A phenylalanine on a loop marks one end of this site on a chemotaxis response regulator protein-glutamate methylesterase from Burkholderiales, or possibly one domain of it. The starting design, a 65-residue helical minibinder, reached from there to a groove between helices. All structures and outcomes here were computed, and no affinity was measured.

Target: MGFRAYIVEDSVTIRDNLKEALKELADVEALGEADTEQEGKDWLLSHAEQWDIAIVDLFLREGSGLNVLEACRRRRPQQKMVVLSNHATREIRWRCAQLGADAVFDKSTEIDALMTWCRREQQRRATAGGVTEPGGAGARSGLH

Starting design: QLTLLERLRRMGASPRVQRRIRAYLRGSRSGAREARQLRNPEKASPAIRAKARRMQRFRERYMEQ

Structure prediction before any mutation:
Amino acid sequence: MGFRAYIVEDSVTIRDNLKEALKELADVEALGEADTEQEGKDWLLSHAEQWDIAIVDLFLREGSGLNVLEACRRRRPQQKMVVLSNHATREIRWRCAQLGADAVFDKSTEIDALMTWCRREQQRRATAGGVTEPGGAGARSGLH
Amino acid sequence: QLTLLERLRRMGASPRVQRRIRAYLRGSRSGAREARQLRNPEKASPAIRAKARRMQRFRERYMEQ
């Protein structure tokens, strides 16, 4: 099973087309979307065991993605916060990092980097957590 | 020099997803143009100047505190 994502982005065009690209190119399944800071915070905090990545735009019509980052700063190590923004200046990237963002991508120039990042993170997780041996070797040898 | 779409095609984007990426880029590039205007208000229309004032309050509230 691939990454489960939640998207905080108020543009329908951006959201809908990004979801299709993420699914095909990075094996990322969107669980849902939020238009506003408050909706994003509420969902991410109340569903902490259900999402692997939050993809957050910073400049929302209602609220700020920086507050979403801050609200989720303390989270499980496997939960990733990624910023996708038209405002990815050096200053903003630094501030996002201070608020616990795992990565920041420019919305119009870096979605290939976002896809690559997601693939790498999935691979890292599969390698680190993919071997489960209940008291022995793998399934082929541990049962017989 | 490869465009973003060409890079995504090399990553395996199907023709259907390539069309979705083009639609995405139309939206994101429109927003990027607005963002540049907001960062450079001397070239901004009156409507963009109003947004620039909101952006300045955003920075004061979220970037400098």

Each candidate was built on and compared with the reference, the best design up to that point. Changed residues are the binder's, and the partners they touch are the target's.

## Candidate 1

Leu4→Phe, Gln18→Ile and Met63→Ile came together. Leu4, on the first helix, lay against Thr109, Ile111 and Asp112; Met63, on the third, met Ile92 and Arg95; Gln18 had no lasting partner. The candidate ranked far worse and could not be placed reliably, leaving no contacts to explain why.

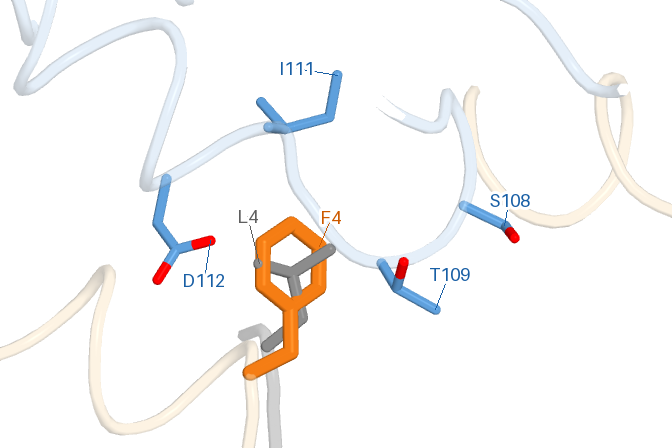
Leu4→Phe near Thr109, Ile111 and Asp112, with the old side chain gray, the new one orange and target residues blue. Only one of the repeated predictions is pictured each time, with dashes for its possible hydrogen bonds; the text counts only contacts that most of the models share.

## Candidate 2

Leu25→Arg replaced a second-helix contact with Ser108, and Gln65→Glu altered a terminal residue that grazed Arg95. The pair was predicted to destabilize the complex. Neither new side chain held a partner, and the binder's Ala35 left Asn86 and His87, suggesting a loosened fit.

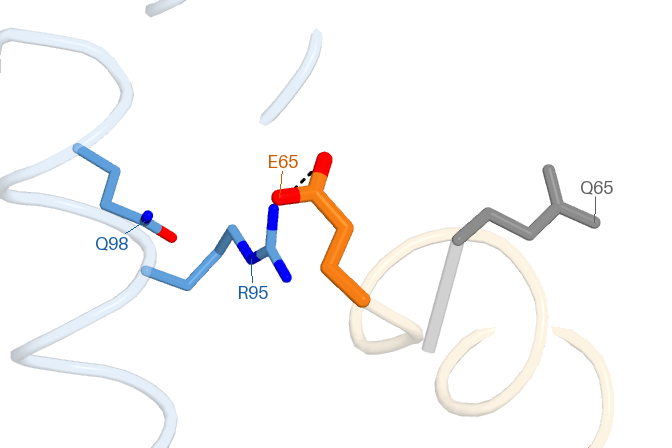
Gln65→Glu near Arg95 and Gln98, with the old binder overlaid on the new pose.

## Candidate 3

Leu4→Phe, at the Ile111 patch, was paired with Leu25→Ser, opposite Ser108. This ranked far worse, with no dependable binding mode. Both candidates carrying Phe4 had lost their placement, so the ring may be too bulky, though it was never tested alone.

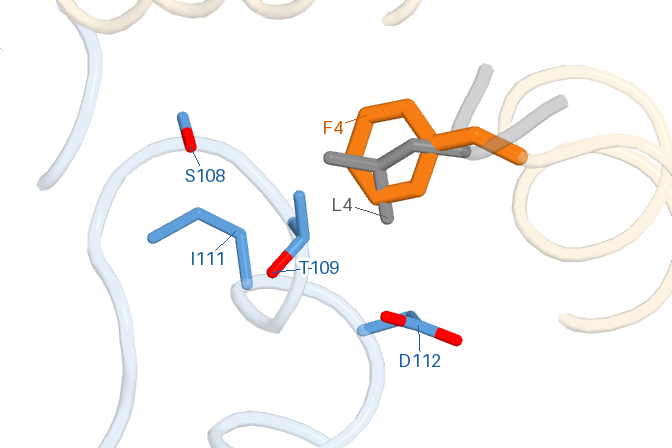
Leu4→Phe beside Ser108, Thr109, Ile111 and Asp112.

## Candidate 4

The changes were Gly27→Ala, Ser28→Ala and Tyr62→His. Gly27 skimmed Ile14, and Ser28 lay on Lys107 and Ser108. Tyr62 touched Leu66 and hydrogen-bonded to Asn67 and, through a backbone contact, Arg95. The set ranked better and became the reference.

Ala27 now rested on Thr13 and Ile14, Ala28 kept serine's partners, and His62 retained Leu66 and Arg95 while giving up Asn67. The alanines may have steadied the second helix while adding a little nonpolar contact, but no change can be credited separately.

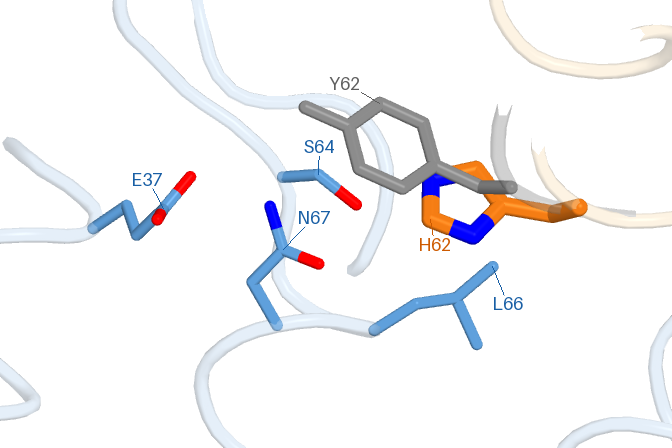
Tyr62→His near Ser64, Leu66 and Asn67.

## Candidate 5

Arg20→Glu altered a residue that hydrogen-bonded to Asn17 and lay against Glu20, while Ala27→Pro altered the contact with Thr13 and Ile14. A large destabilization was predicted. The binder sat differently, its new glutamate near the target's Glu24 and its proline on Asn17, Ala21 and Ile111. Charge repulsion and a proline-distorted helix are both plausible causes.

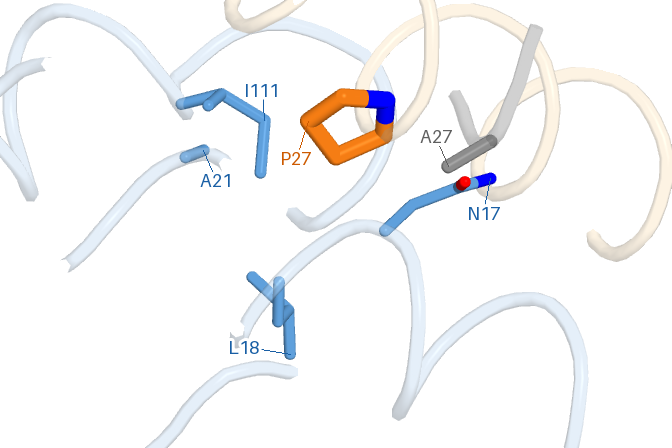
Ala27→Pro near Asn17, Ala21 and Ile111, with the old binder overlaid on the new pose.

## Candidate 6

Arg7→Asn, Arg20→Thr and Ala28→Tyr replaced, respectively, the salt-bridge partner of Asp112, the hydrogen-bond partner of Asn17 and a small residue against Lys107 and Ser108. The result ranked far worse, and no trustworthy arrangement emerged. Removing arginines from acidic surroundings or crowding the Lys107 loop could be responsible.

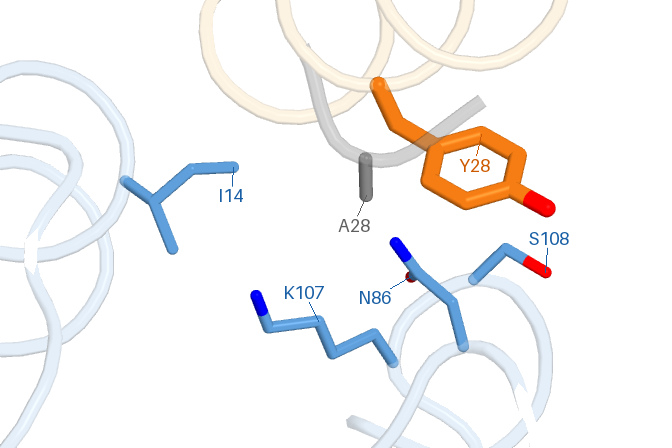
Ala28→Tyr among Ile14, Asn86, Lys107 and Ser108.

## Candidate 7

Ala23→Glu lengthened a residue just reaching Thr13 and Asn17, and Arg54→Gln shortened one lying on Phe59. The ranking was essentially unchanged, so the reference stayed. Glu23 hydrogen-bonded to Asn17 while Gln54 lost contact, perhaps an even trade.

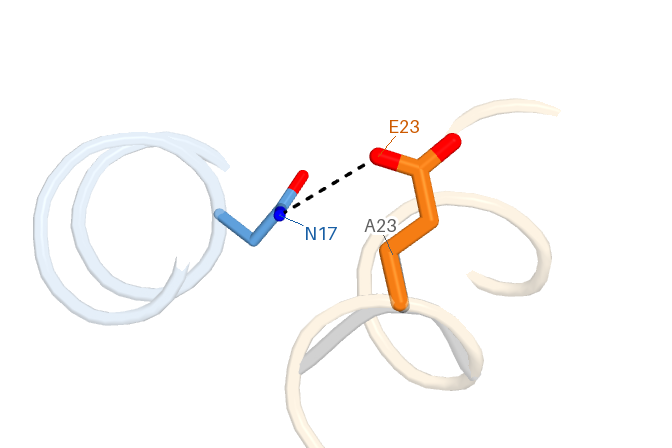
Ala23→Glu beside Asn17.

## Candidate 8

Phe58→Trp and Met63→Ile both lay on the third helix, where Phe58 touched Ser64 and Leu66, and Met63 touched Glu91, Ile92 and Arg95. They were predicted to stabilize the complex, and both were carried into the new reference.

Trp58 kept the old partners, extended to the target's Leu58 and Phe59, and hydrogen-bonded to Ser64. An indole offers a broad nonpolar face and a donor nitrogen, which seems well suited to this mixed surface. Ile63 retained methionine's contacts with a less flexible side chain and may also have contributed.

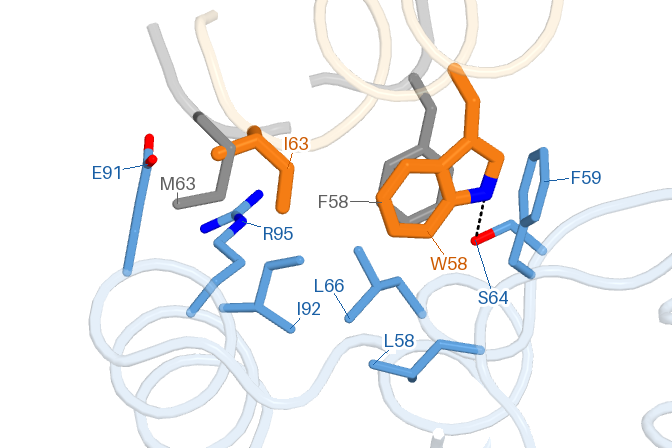
Phe58→Trp and Met63→Ile with the target's Leu58, Phe59, Ser64, Leu66, Ile92 and Arg95.

## Candidate 9

Arg20→His, at Asn17 and Glu20, accompanied Ala23→Gln and Ala35→Glu, which replaced marginal contacts with Thr13 and Asn17, and with Asn86 and His87. The candidate ranked far worse. His20 kept arginine's partners, Gln23 stayed peripheral and Glu35 hydrogen-bonded to His87. However, the binder's Lys51 left Phe59 and its Arg59 lost a salt bridge to Glu91. Those losses, or less positive charge beside the target's Glu20, may have outweighed the new bond.

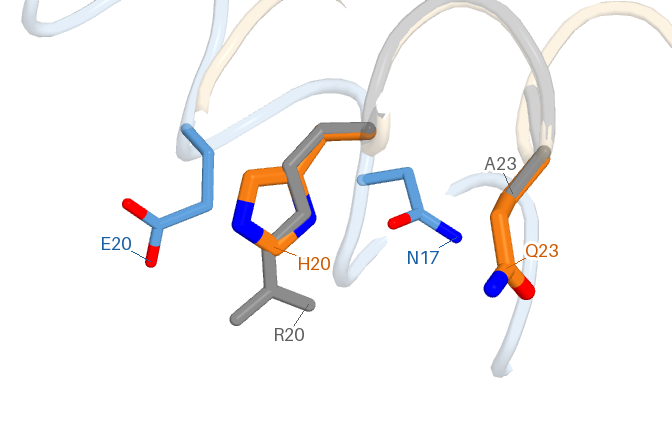
Arg20→His and Ala23→Gln beside the target's Asn17 and Glu20.

## Candidate 10

Ile21→Phe, Ala23→Thr and Ile63→Asn were combined. Ile21 brushed Ala21 and Leu25, Ala23 brushed Thr13 and Asn17, and Ile63 sat on Glu91, Ile92 and Arg95. The ranking was worse. Phe21 reached Ile111 and Thr23 stayed marginal, but Asn63 left Ile92 and the binder's Tyr24 left Leu18. Lost hydrophobic contact was a likely cost.

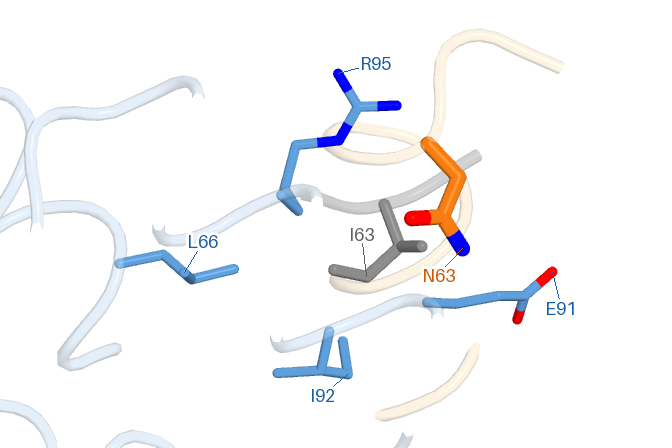
Ile63→Asn near Leu66, Glu91, Ile92 and Arg95.

## Candidate 11

Ala28→Ser and His62→Tyr restored starting residues, opposite the Lys107 loop and Leu66 respectively, and Ile63→Glu put a charge at the Ile92 patch. The prediction was a less stable complex. Ser28 made a backbone hydrogen bond with Asn86, and Tyr62 regained Asn67, but neither Tyr62 nor Glu63 held Arg95. The binder's Arg59 also lost its bridge to Glu91, an acid that Glu63 may have repelled.

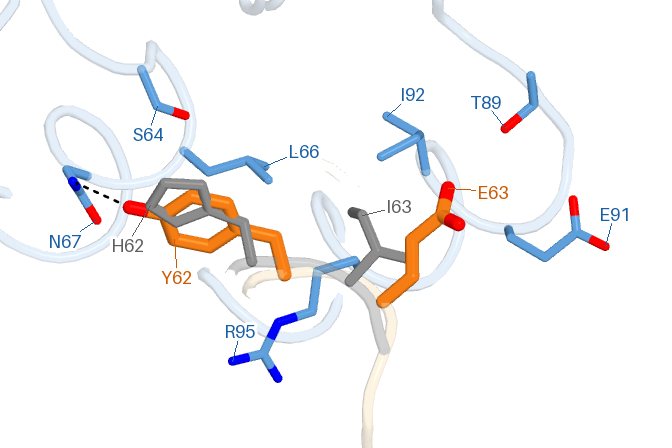
His62→Tyr and Ile63→Glu near Leu66, Asn67, Glu91, Ile92 and Arg95.

## Candidate 12

Leu8→Tyr, Val17→Ile and Ala32→Val each added bulk. Leu8 touched Leu25, Ile111 and Asp112; Val17 touched Ala21 and Glu24; Ala32 hovered near Asn86 and Ser108. Together they ranked far worse. Ile17 added Glu20 and Leu25, and Val32 gained nothing. Tyr8 hydrogen-bonded to the Asp112 backbone but left Leu25, while the binder's Leu4 lost Ile111 and Asp112, as though the ring had wedged the first helix away.

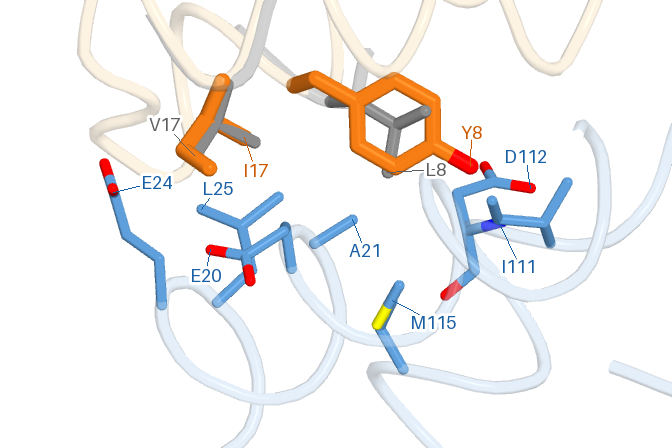
Val17→Ile and Leu8→Tyr near the target's Ala21, Glu24, Leu25, Ile111 and Asp112.

## Candidate 13

Arg7→Asn removed the charge facing Asp112, Ile21→Asn altered a light contact with Ala21 and Leu25, and Ile63→Arg replaced the residue on Ile92. This was predicted to destabilize the complex. Asn7 still hydrogen-bonded to Asp112, and Asn21 remained marginal. Arg63 only grazed Arg95, and the binder's links from Arg59 to Glu91 and His62 to Arg95 disappeared, possibly because like charges pushed the helix end away.

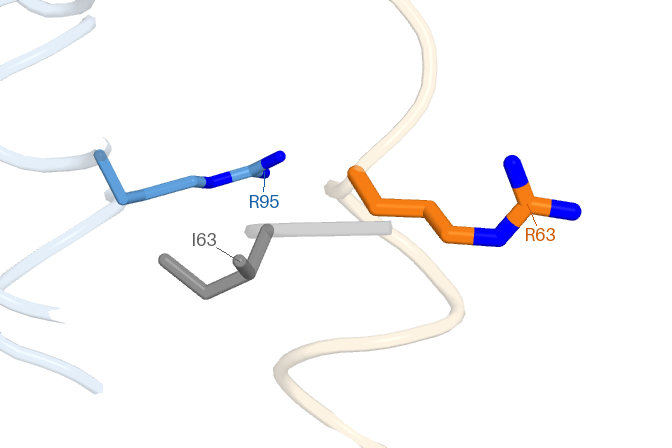
Ile63→Arg near Arg95, with the old binder overlaid on the new pose.

## Candidate 14

Gly12→Arg altered a loop residue skirting Glu24 and Leu25. Arg54→Ile replaced one that, in this reference, lay on Phe59 and hydrogen-bonded to the Leu60 backbone. The pair ranked worse. Arg12 gained no firm partner, Ile54 lost contact, and the binder's Met11 left Arg119. Since glutamine at position 54 had been tolerated in an earlier background, the loss of loop glycine may share the blame.

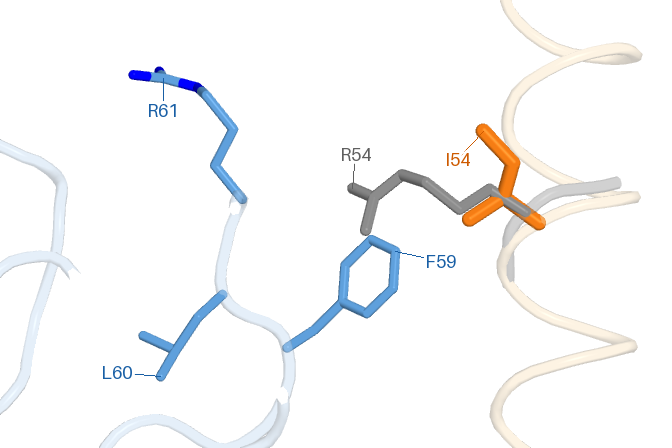
Arg54→Ile near Phe59, Leu60 and Arg61.

## Candidate 15

Tyr24→Arg came with Lys51→Ile and Arg54→Met. Tyr24 nestled among Ile14, Leu18, Lys107 and Ile111, hydrogen-bonding to the Lys107 backbone; the other two flanked Phe59. The candidate ranked far worse and had no credible docked position. A charge in the tyrosine's largely hydrophobic pocket is the natural suspect, though it was not isolated.

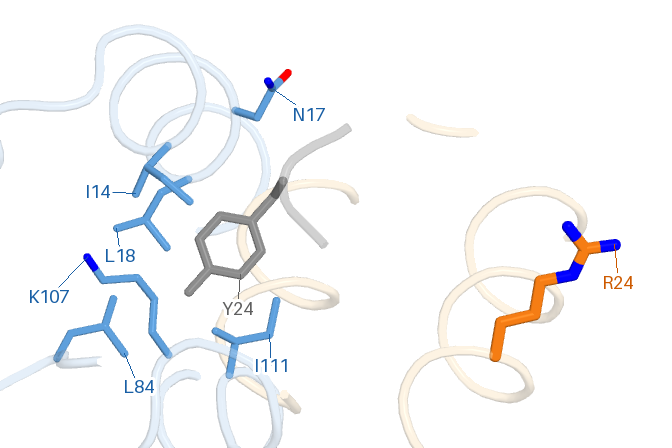
Tyr24→Arg among Ile14, Leu18, Leu84, Lys107 and Ile111, with the variant overlaid on the earlier design's pose.

## Candidate 16

Ala27→Phe, Met55→Ile and Ile63→Met exchanged nonpolar residues facing Thr13 and Ile14, Phe59 and His87, and the Ile92 patch, respectively. A less stable complex was predicted. Phe27 and Met63 merely kept the existing partners, while Ile55 lost His87 and the binder's Arg54 left Phe59 and Leu60. Methionine's longer reach at position 55 may therefore matter.

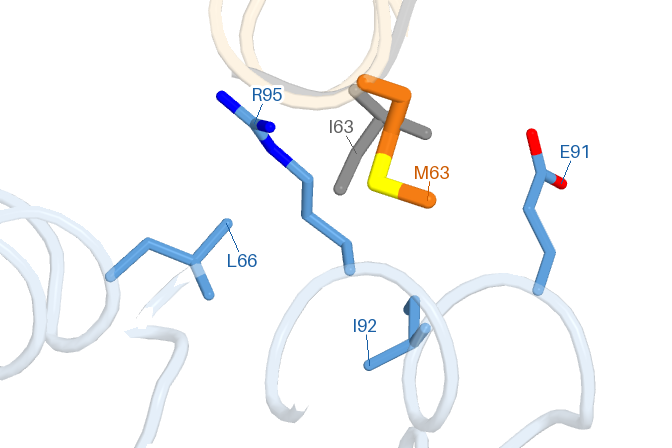
Ile63→Met near Leu66, Glu91, Ile92 and Arg95.

## Candidate 17

Ala23→Leu, Ala28→Glu and Ala32→Gly all fell on the second helix. Ala28 lay on Lys107 and Ser108, while the others only approached Thr13 and Asn17, and Asn86 and Ser108. The predicted destabilization was large. Leu23 reached Asn17 and Glu28 formed a salt bridge with Lys107, but Glu28 left Ser108 and Gly32 lost contact. The binder's Leu8, Met11 and Arg59 also lost partners, suggesting that the local gains disturbed the wider fit.

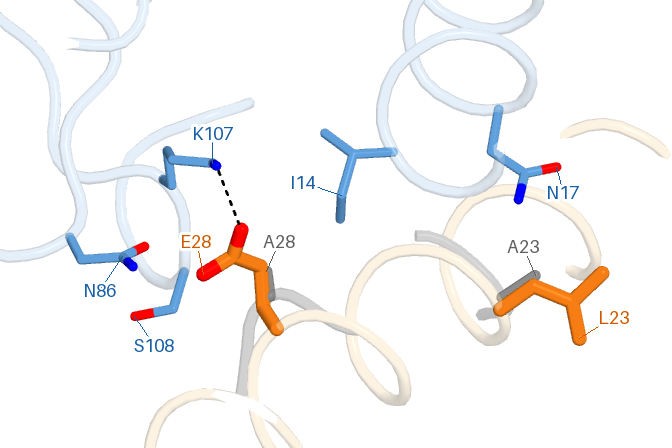
Ala28→Glu and Ala23→Leu near Ile14, Asn17, Lys107 and Ser108.

## Candidate 18

Leu4→Gln altered the contact with Thr109, Ile111 and Asp112, Ala28→Ile that with Lys107 and Ser108, and Arg59→Glu reversed the charge paired with Glu91. This ranked far worse. Gln4 hydrogen-bonded to all of leucine's partners, and Ile28 traded Ser108 for Ile14. With the salt bridge gone, the binder's His62 and Ile63 both left Arg95. Repulsion from Glu91 and crowding at position 28 are reasonable explanations.

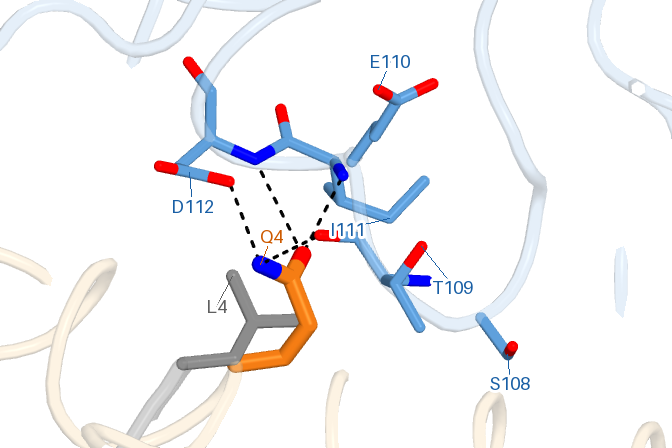
Leu4→Gln beside Thr109, Glu110, Ile111 and Asp112.

## What the target wants

The best design was candidate 8, carrying Gly27→Ala, Ser28→Ala, Phe58→Trp, Tyr62→His and Met63→Ile. It ranked far better than the start, with a confidently predicted interface.

Final design: QLTLLERLRRMGASPRVQRRIRAYLRAARSGAREARQLRNPEKASPAIRAKARRMQRWRERHIEQ

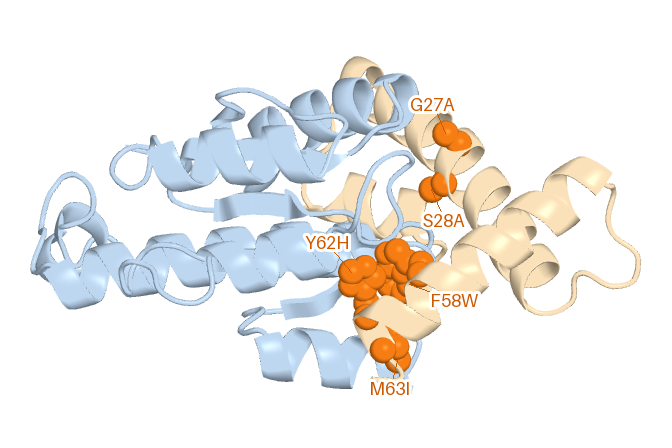
The final complex, with the target pale blue, the binder pale orange and side chains differing from the start as orange spheres.

Because changes always came in groups, individual preferences remain inferences. On the binder's first two helices, the predictions favored leucines at positions 4 and 8 against the target's Ile111, tyrosine at 24 in the pocket formed by Ile14 and Leu18, and small alanines at 27 and 28. On the third, they favored methionine at 55 and tryptophan at 58 around the target's Phe59, histidine at 62 on Leu66, and nonpolar isoleucine at 63 on Ile92. Arginines at binder positions 7, 20 and 59 complemented the target's Asp112, Glu20 and Glu91.

The predictions disfavored combinations with aromatic bulk at binder positions 4 or 8, large residues at 28, proline at 27, polar or charged residues at 63, or acids facing the target's glutamates. A new hydrogen bond or salt bridge was seldom enough when existing contacts were lost elsewhere.